Student: A histidine sits among isoleucines on a helix of our target, the GNAT family acetyltransferase YhhY from Geomicrobium. What does a binder need to cover that patch?

The target is: MAAILEHQSKAKNQKPILIQTATVEYAEQITDFLRGIFKEAPYLLTAEDEFTNSYTDQERFLDRLYNQKNALALVAIHNDRVIGFLDFHGGNNKRNQHDGTLGMSVHKDWRNQGVGDELLKMLKQWAAKHLTIEKISLEVFSRNIGAIHLYIKHGFNQEGRKVNAIKMPDGSYSDLIIMGYATVK

The starting minibinder, of 70 residues, is: SRLKALLRSFSPEQRKRYLEIAREYLGEDSDVFGGIEAFFNGESEELDLDDEDEEQVIKFFRFLEDEANR

Tutor: That histidine is H149, flanked by I145, I148 and I152. The binder meets them with helices 2 and 4, and its tail end reaches target R161. Every structure and outcome we discuss is computed, not measured. Each step changes the template, meaning the best design so far.

Student: What does L26Y do to complex formation?

Tutor: It is predicted to favour it, so this becomes the template. On binder helix 2, tyrosine rests against target H149 as leucine does, and an aromatic ring may suit the histidine better. Binder Y25 also gains contact with H149, while binder D66 loses its salt bridge to target R161.

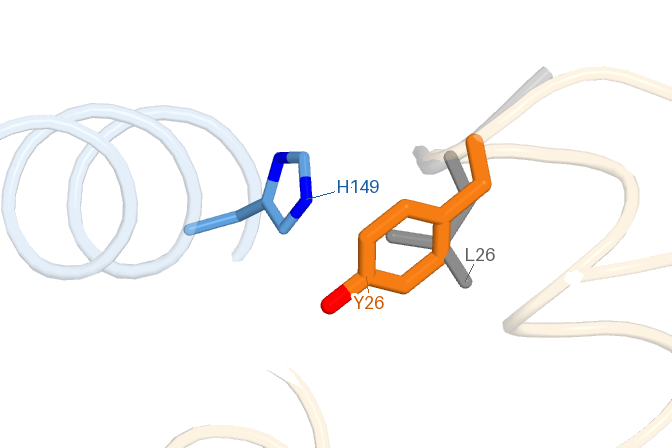
L26Y beside target H149, with the old side chain gray, the new one orange and target residues blue. Here and below, any dashes link polar atoms that lie close in one sampled model; the description keeps to bonds found in a majority of the models.

Student: Can Q56N out-bind the template?

Tutor: Yes, in the prediction it can, and the change is kept. The shorter amide on helix 4 lies against target I152 instead of K153, perhaps a closer fit at the patch's edge.

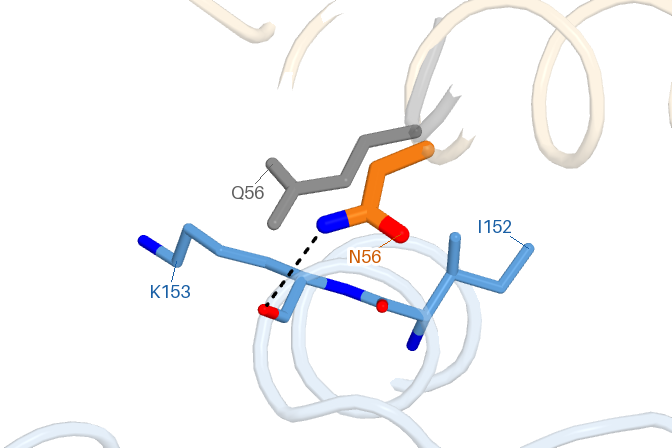
Q56N with target I152 and K153.

Student: Does F60L bind more tightly than the template?

Tutor: No, far less tightly, as modelled. On helix 4, F60 spans target I145, H149 and I152. Leucine is also hydrophobic but misses I145, suggesting that the ring's reach matters.

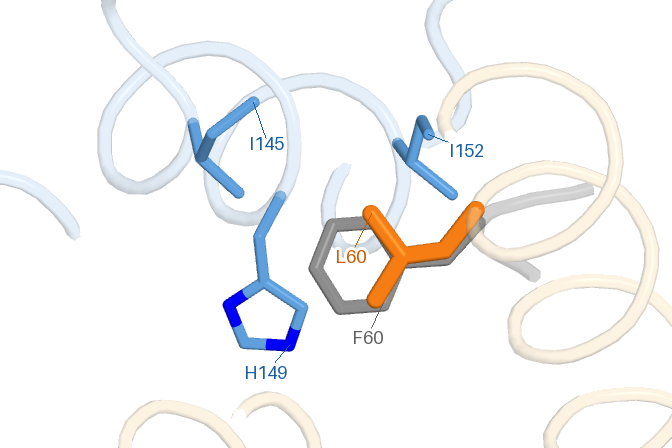
F60L with target I145, H149 and I152.

Student: Does S44A damage binding?

Tutor: It doesn't; predicted binding is about the same. Neither residue makes lasting contact with the target from this binder loop, and the template keeps serine.

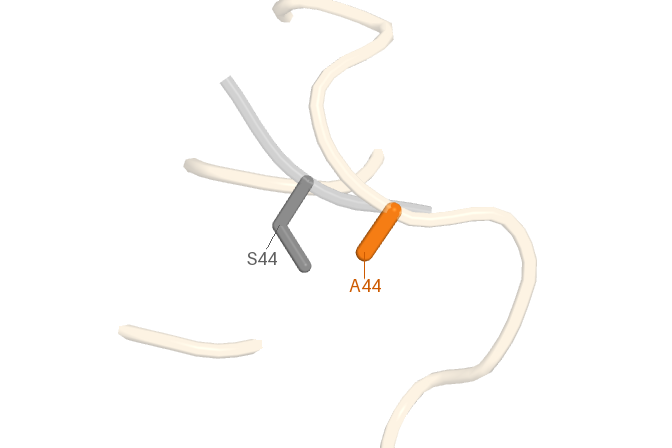
S44A, with no target residue near enough to draw.

Student: How does R70Y affect complex formation?

Tutor: It is predicted to be strongly disfavoured. Arginine, the binder's last residue, lies against target R161 despite their like charges. Tyrosine keeps that contact and removes the repulsion, so the contacts don't explain the loss.

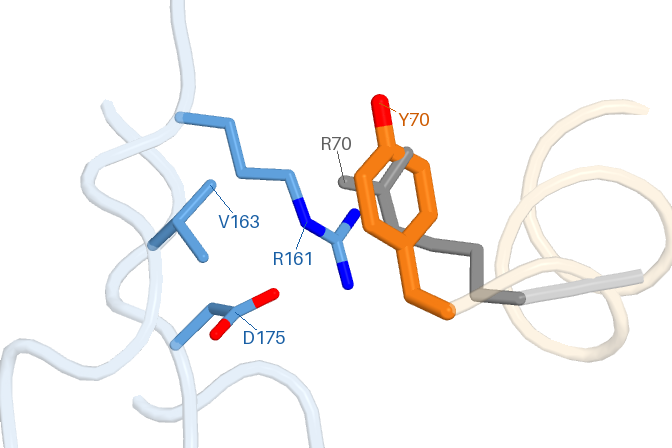
R70Y with target R161, V163 and D175.

Student: Can K59Y+R70I beat the template?

Tutor: No, it is expected to fall far short. In the template, K59 on helix 4 touches target I152 and hydrogen-bonds to target N157, while R70 meets target R161. The variant cannot be placed reliably on the target, and neither change can be blamed alone.

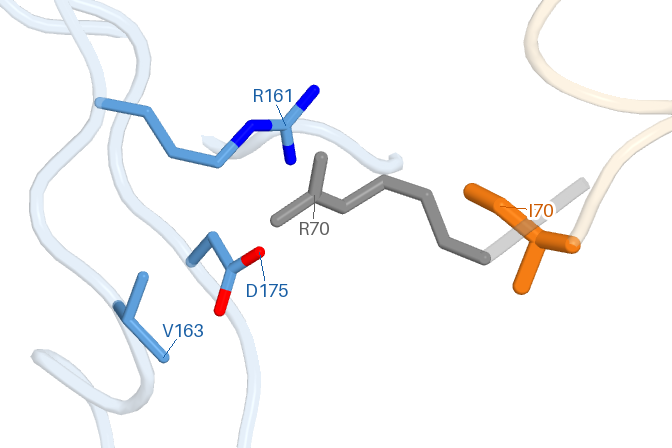
R70I overlaid on the template's pose, with target R161, V163 and D175.

Student: Is binding tighter with F60N?

Tutor: No, it is computed to be much weaker, with no trustworthy bound arrangement. A small polar amide probably cannot replace the ring across target I145, H149 and I152. As with leucine, coverage seems to be the problem.

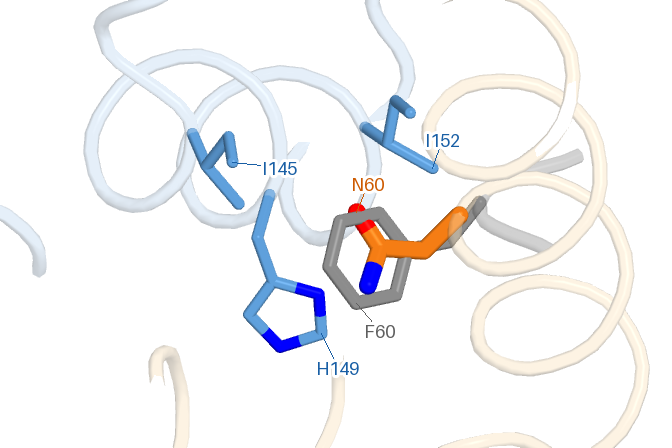
F60N with target I145, H149 and I152.

Student: Does F63W harm binding?

Tutor: It does; predicted binding suffers. F63 on helix 4 nestles against target I148 and I177. Tryptophan keeps both, reaches target I145 and hydrogen-bonds to target Q158. Those gains don't explain the decline, though the larger ring may fit awkwardly.

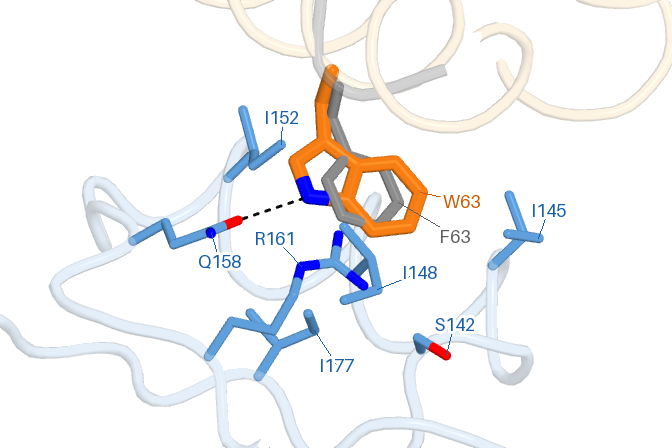
F63W with nearby target residues, including I145, I148, Q158 and I177.

Student: What is the effect of E43D on complex formation?

Tutor: It is predicted to be essentially unaffected, and the template stays. This shortens an acidic side chain in a binder loop that has no stable hold on the target either way.

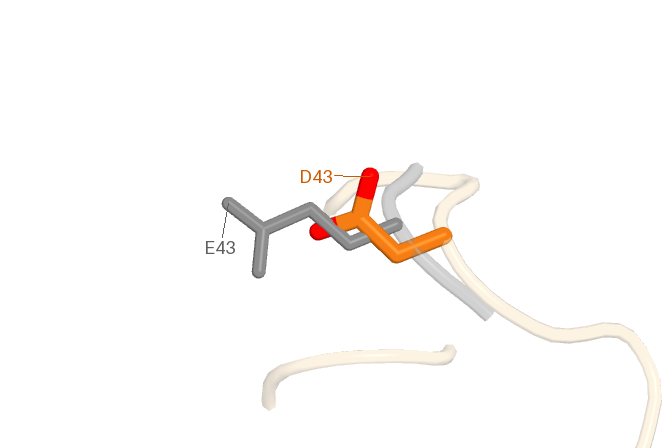
E43D, with no target residue within drawing range.

Student: Can Y25E outdo the template?

Tutor: No, its modelled binding falls short. Y25 on helix 2 covers target I145, G146 and H149, and glutamate loses G146. A charged group may be poorly suited to this largely nonpolar surface.

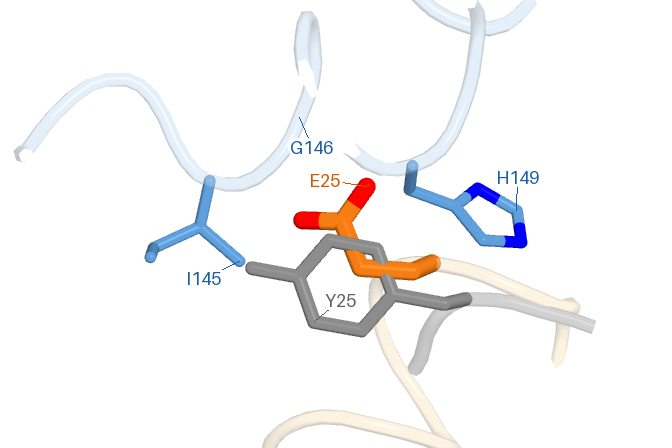
Y25E with target I145, G146 and H149.

Student: Does F60E+F63R hold the target more tightly?

Tutor: No, far less tightly by prediction, and no dependable pose emerges. The template's rings cover target I145, I148, H149, I152 and I177. Burying charges there is probably costly, though this step cannot separate the two changes.

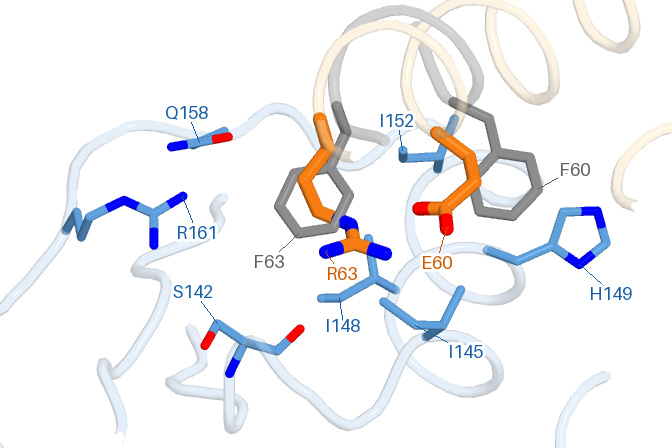
F60E+F63R overlaid on the template's pose, with target residues including I145, I148, H149 and I152.

Student: Is Y25P+G35Q damaging to binding?

Tutor: It isn't; predicted binding improves, and both changes enter the template. Proline keeps target G146 and H149 but gives up I145, which binder I21 now touches. Binder F63 gains target S142. Position 35, on helix 3, has no persistent target contact before or after. Compact proline may let helix 2 settle differently, but neither change is tested alone.

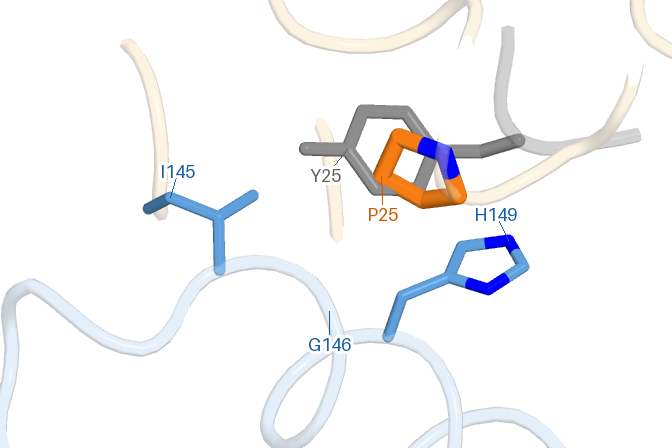
Y25P with target I145, G146 and H149.

Student: What happens to complex formation with Y26H?

Tutor: It is predicted to be heavily disfavoured. Tyrosine leans on target H149, whereas histidine only grazes target H149 and K12. Binder P25 loses H149 and binder F63 loses target S142, although binder F33 reaches H149 and binder N56 hydrogen-bonds to the backbone of target K153. Since leucine also rests against H149 from position 26, hydrophobic surface may matter more than aromaticity alone.

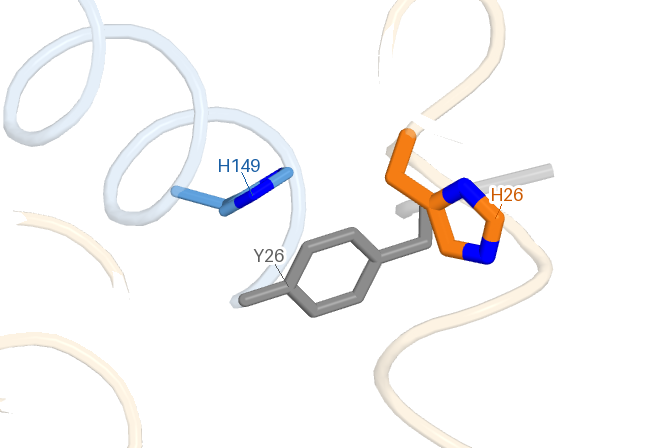
Y26H with target H149.

Student: Can P25Q+R70D out-bind the template?

Tutor: No, it is computed to fall far short. Glutamine keeps target H149 but trades G146 for I145, which binder I21 loses and binder F63 gains. Aspartate might be expected to attract target R161, yet makes no lasting contact. Either change, or both, could be responsible.

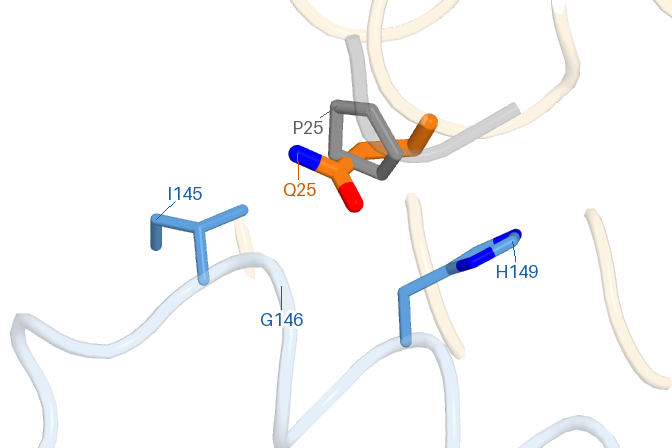
P25Q with target I145, G146 and H149.

Student: Does L64Y tighten binding?

Tutor: No, predicted binding is much looser. Both residues touch target I145 from helix 4, but with tyrosine, binder P25 loses target G146 and binder F63 loses target S142. The extra bulk may nudge those neighbours away.

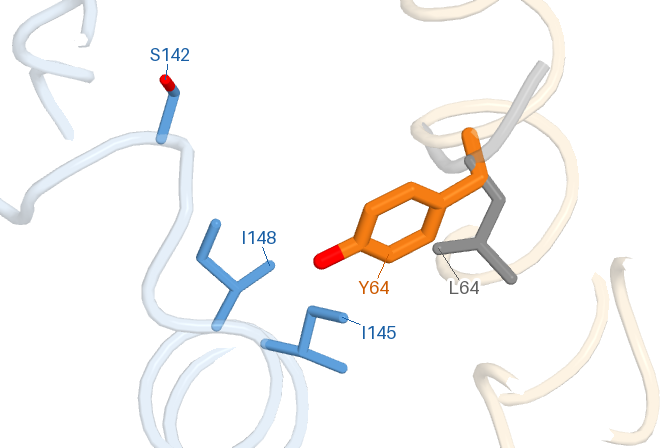
L64Y with target S142, I145 and I148.

Student: Does N56Y+E67L hurt binding?

Tutor: It does; modelled binding suffers greatly. On helix 4, tyrosine adds target H149 and K153 to its I152 contact, while leucine forfeits the salt bridge to target R161 and merely brushes the surface. Binder P25, F63 and L64 also lose target G146, S142 and I145, respectively. The missing charge pair is a plausible cause, but it isn't isolated.

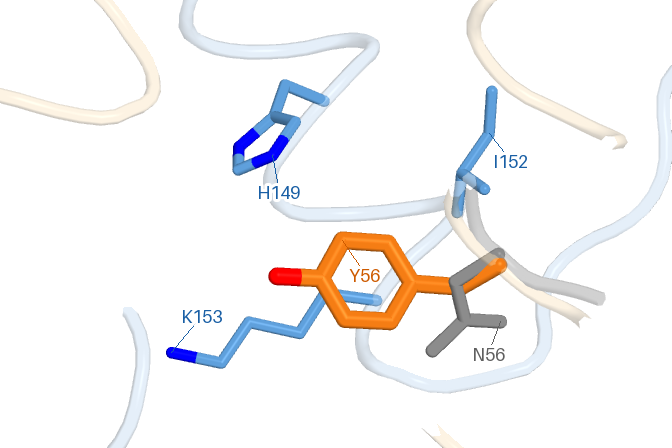
N56Y with target H149, I152 and K153.

Student: How does complex formation respond to R70W?

Tutor: It is predicted to be disfavoured, so arginine stays. Tryptophan keeps target R161 without the like charge and adds target V163, while binder P25 loses target G146. Why arginine does better remains unclear from these contacts.

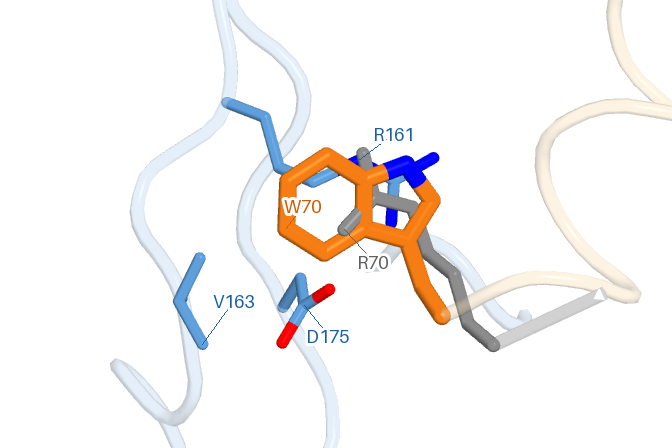
R70W with target R161, V163 and D175.

Student: Which design comes out best?

Tutor: The one carrying Y25P+L26Y+G35Q+Q56N, which is predicted to bind far better than the start and has a confidently modelled interface.

Its sequence is: SRLKALLRSFSPEQRKRYLEIAREPYGEDSDVFGQIEAFFNGESEELDLDDEDEENVIKFFRFLEDEANR

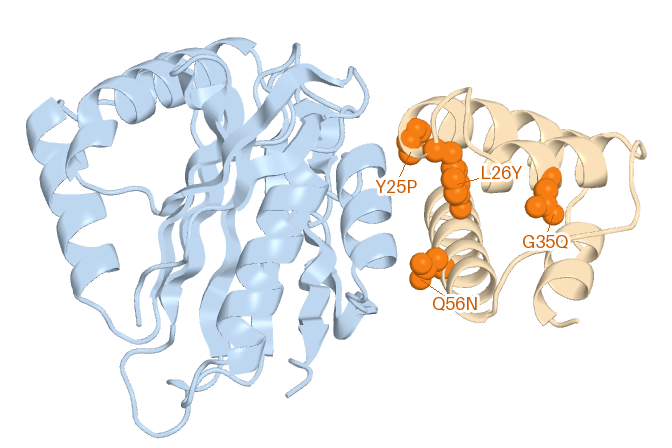
The final complex, with the target pale blue, the binder pale orange and side chains that differ from the start as orange spheres.

Student: So what does this target want from a binder?

Tutor: The predictions favour a closely fitted hydrophobic centre on binder helix 4: F60 across target I145, H149 and I152, F63 against target S142, I148 and I177, and L64 on target I145. On helix 2, they favour Y26 against target H149, with I21 on target I145 and P25 over target G146, though proline's benefit is seen only together with Q35.

Around that centre they favour polar side chains: a short amide at 56, K59 hydrogen-bonding to target N157, and acidic D66 and E67, which both form salt bridges to target R161 in the final design. Arginine is preferred at 70, for no evident reason, while loop positions 43 and 44 tolerate the mild changes tried.

They argue against a smaller or polar residue at 60, bulkier rings at 63 or 64, glutamate at 25, histidine at 26 and aromatics at 70, even when the replacement touches more of the target.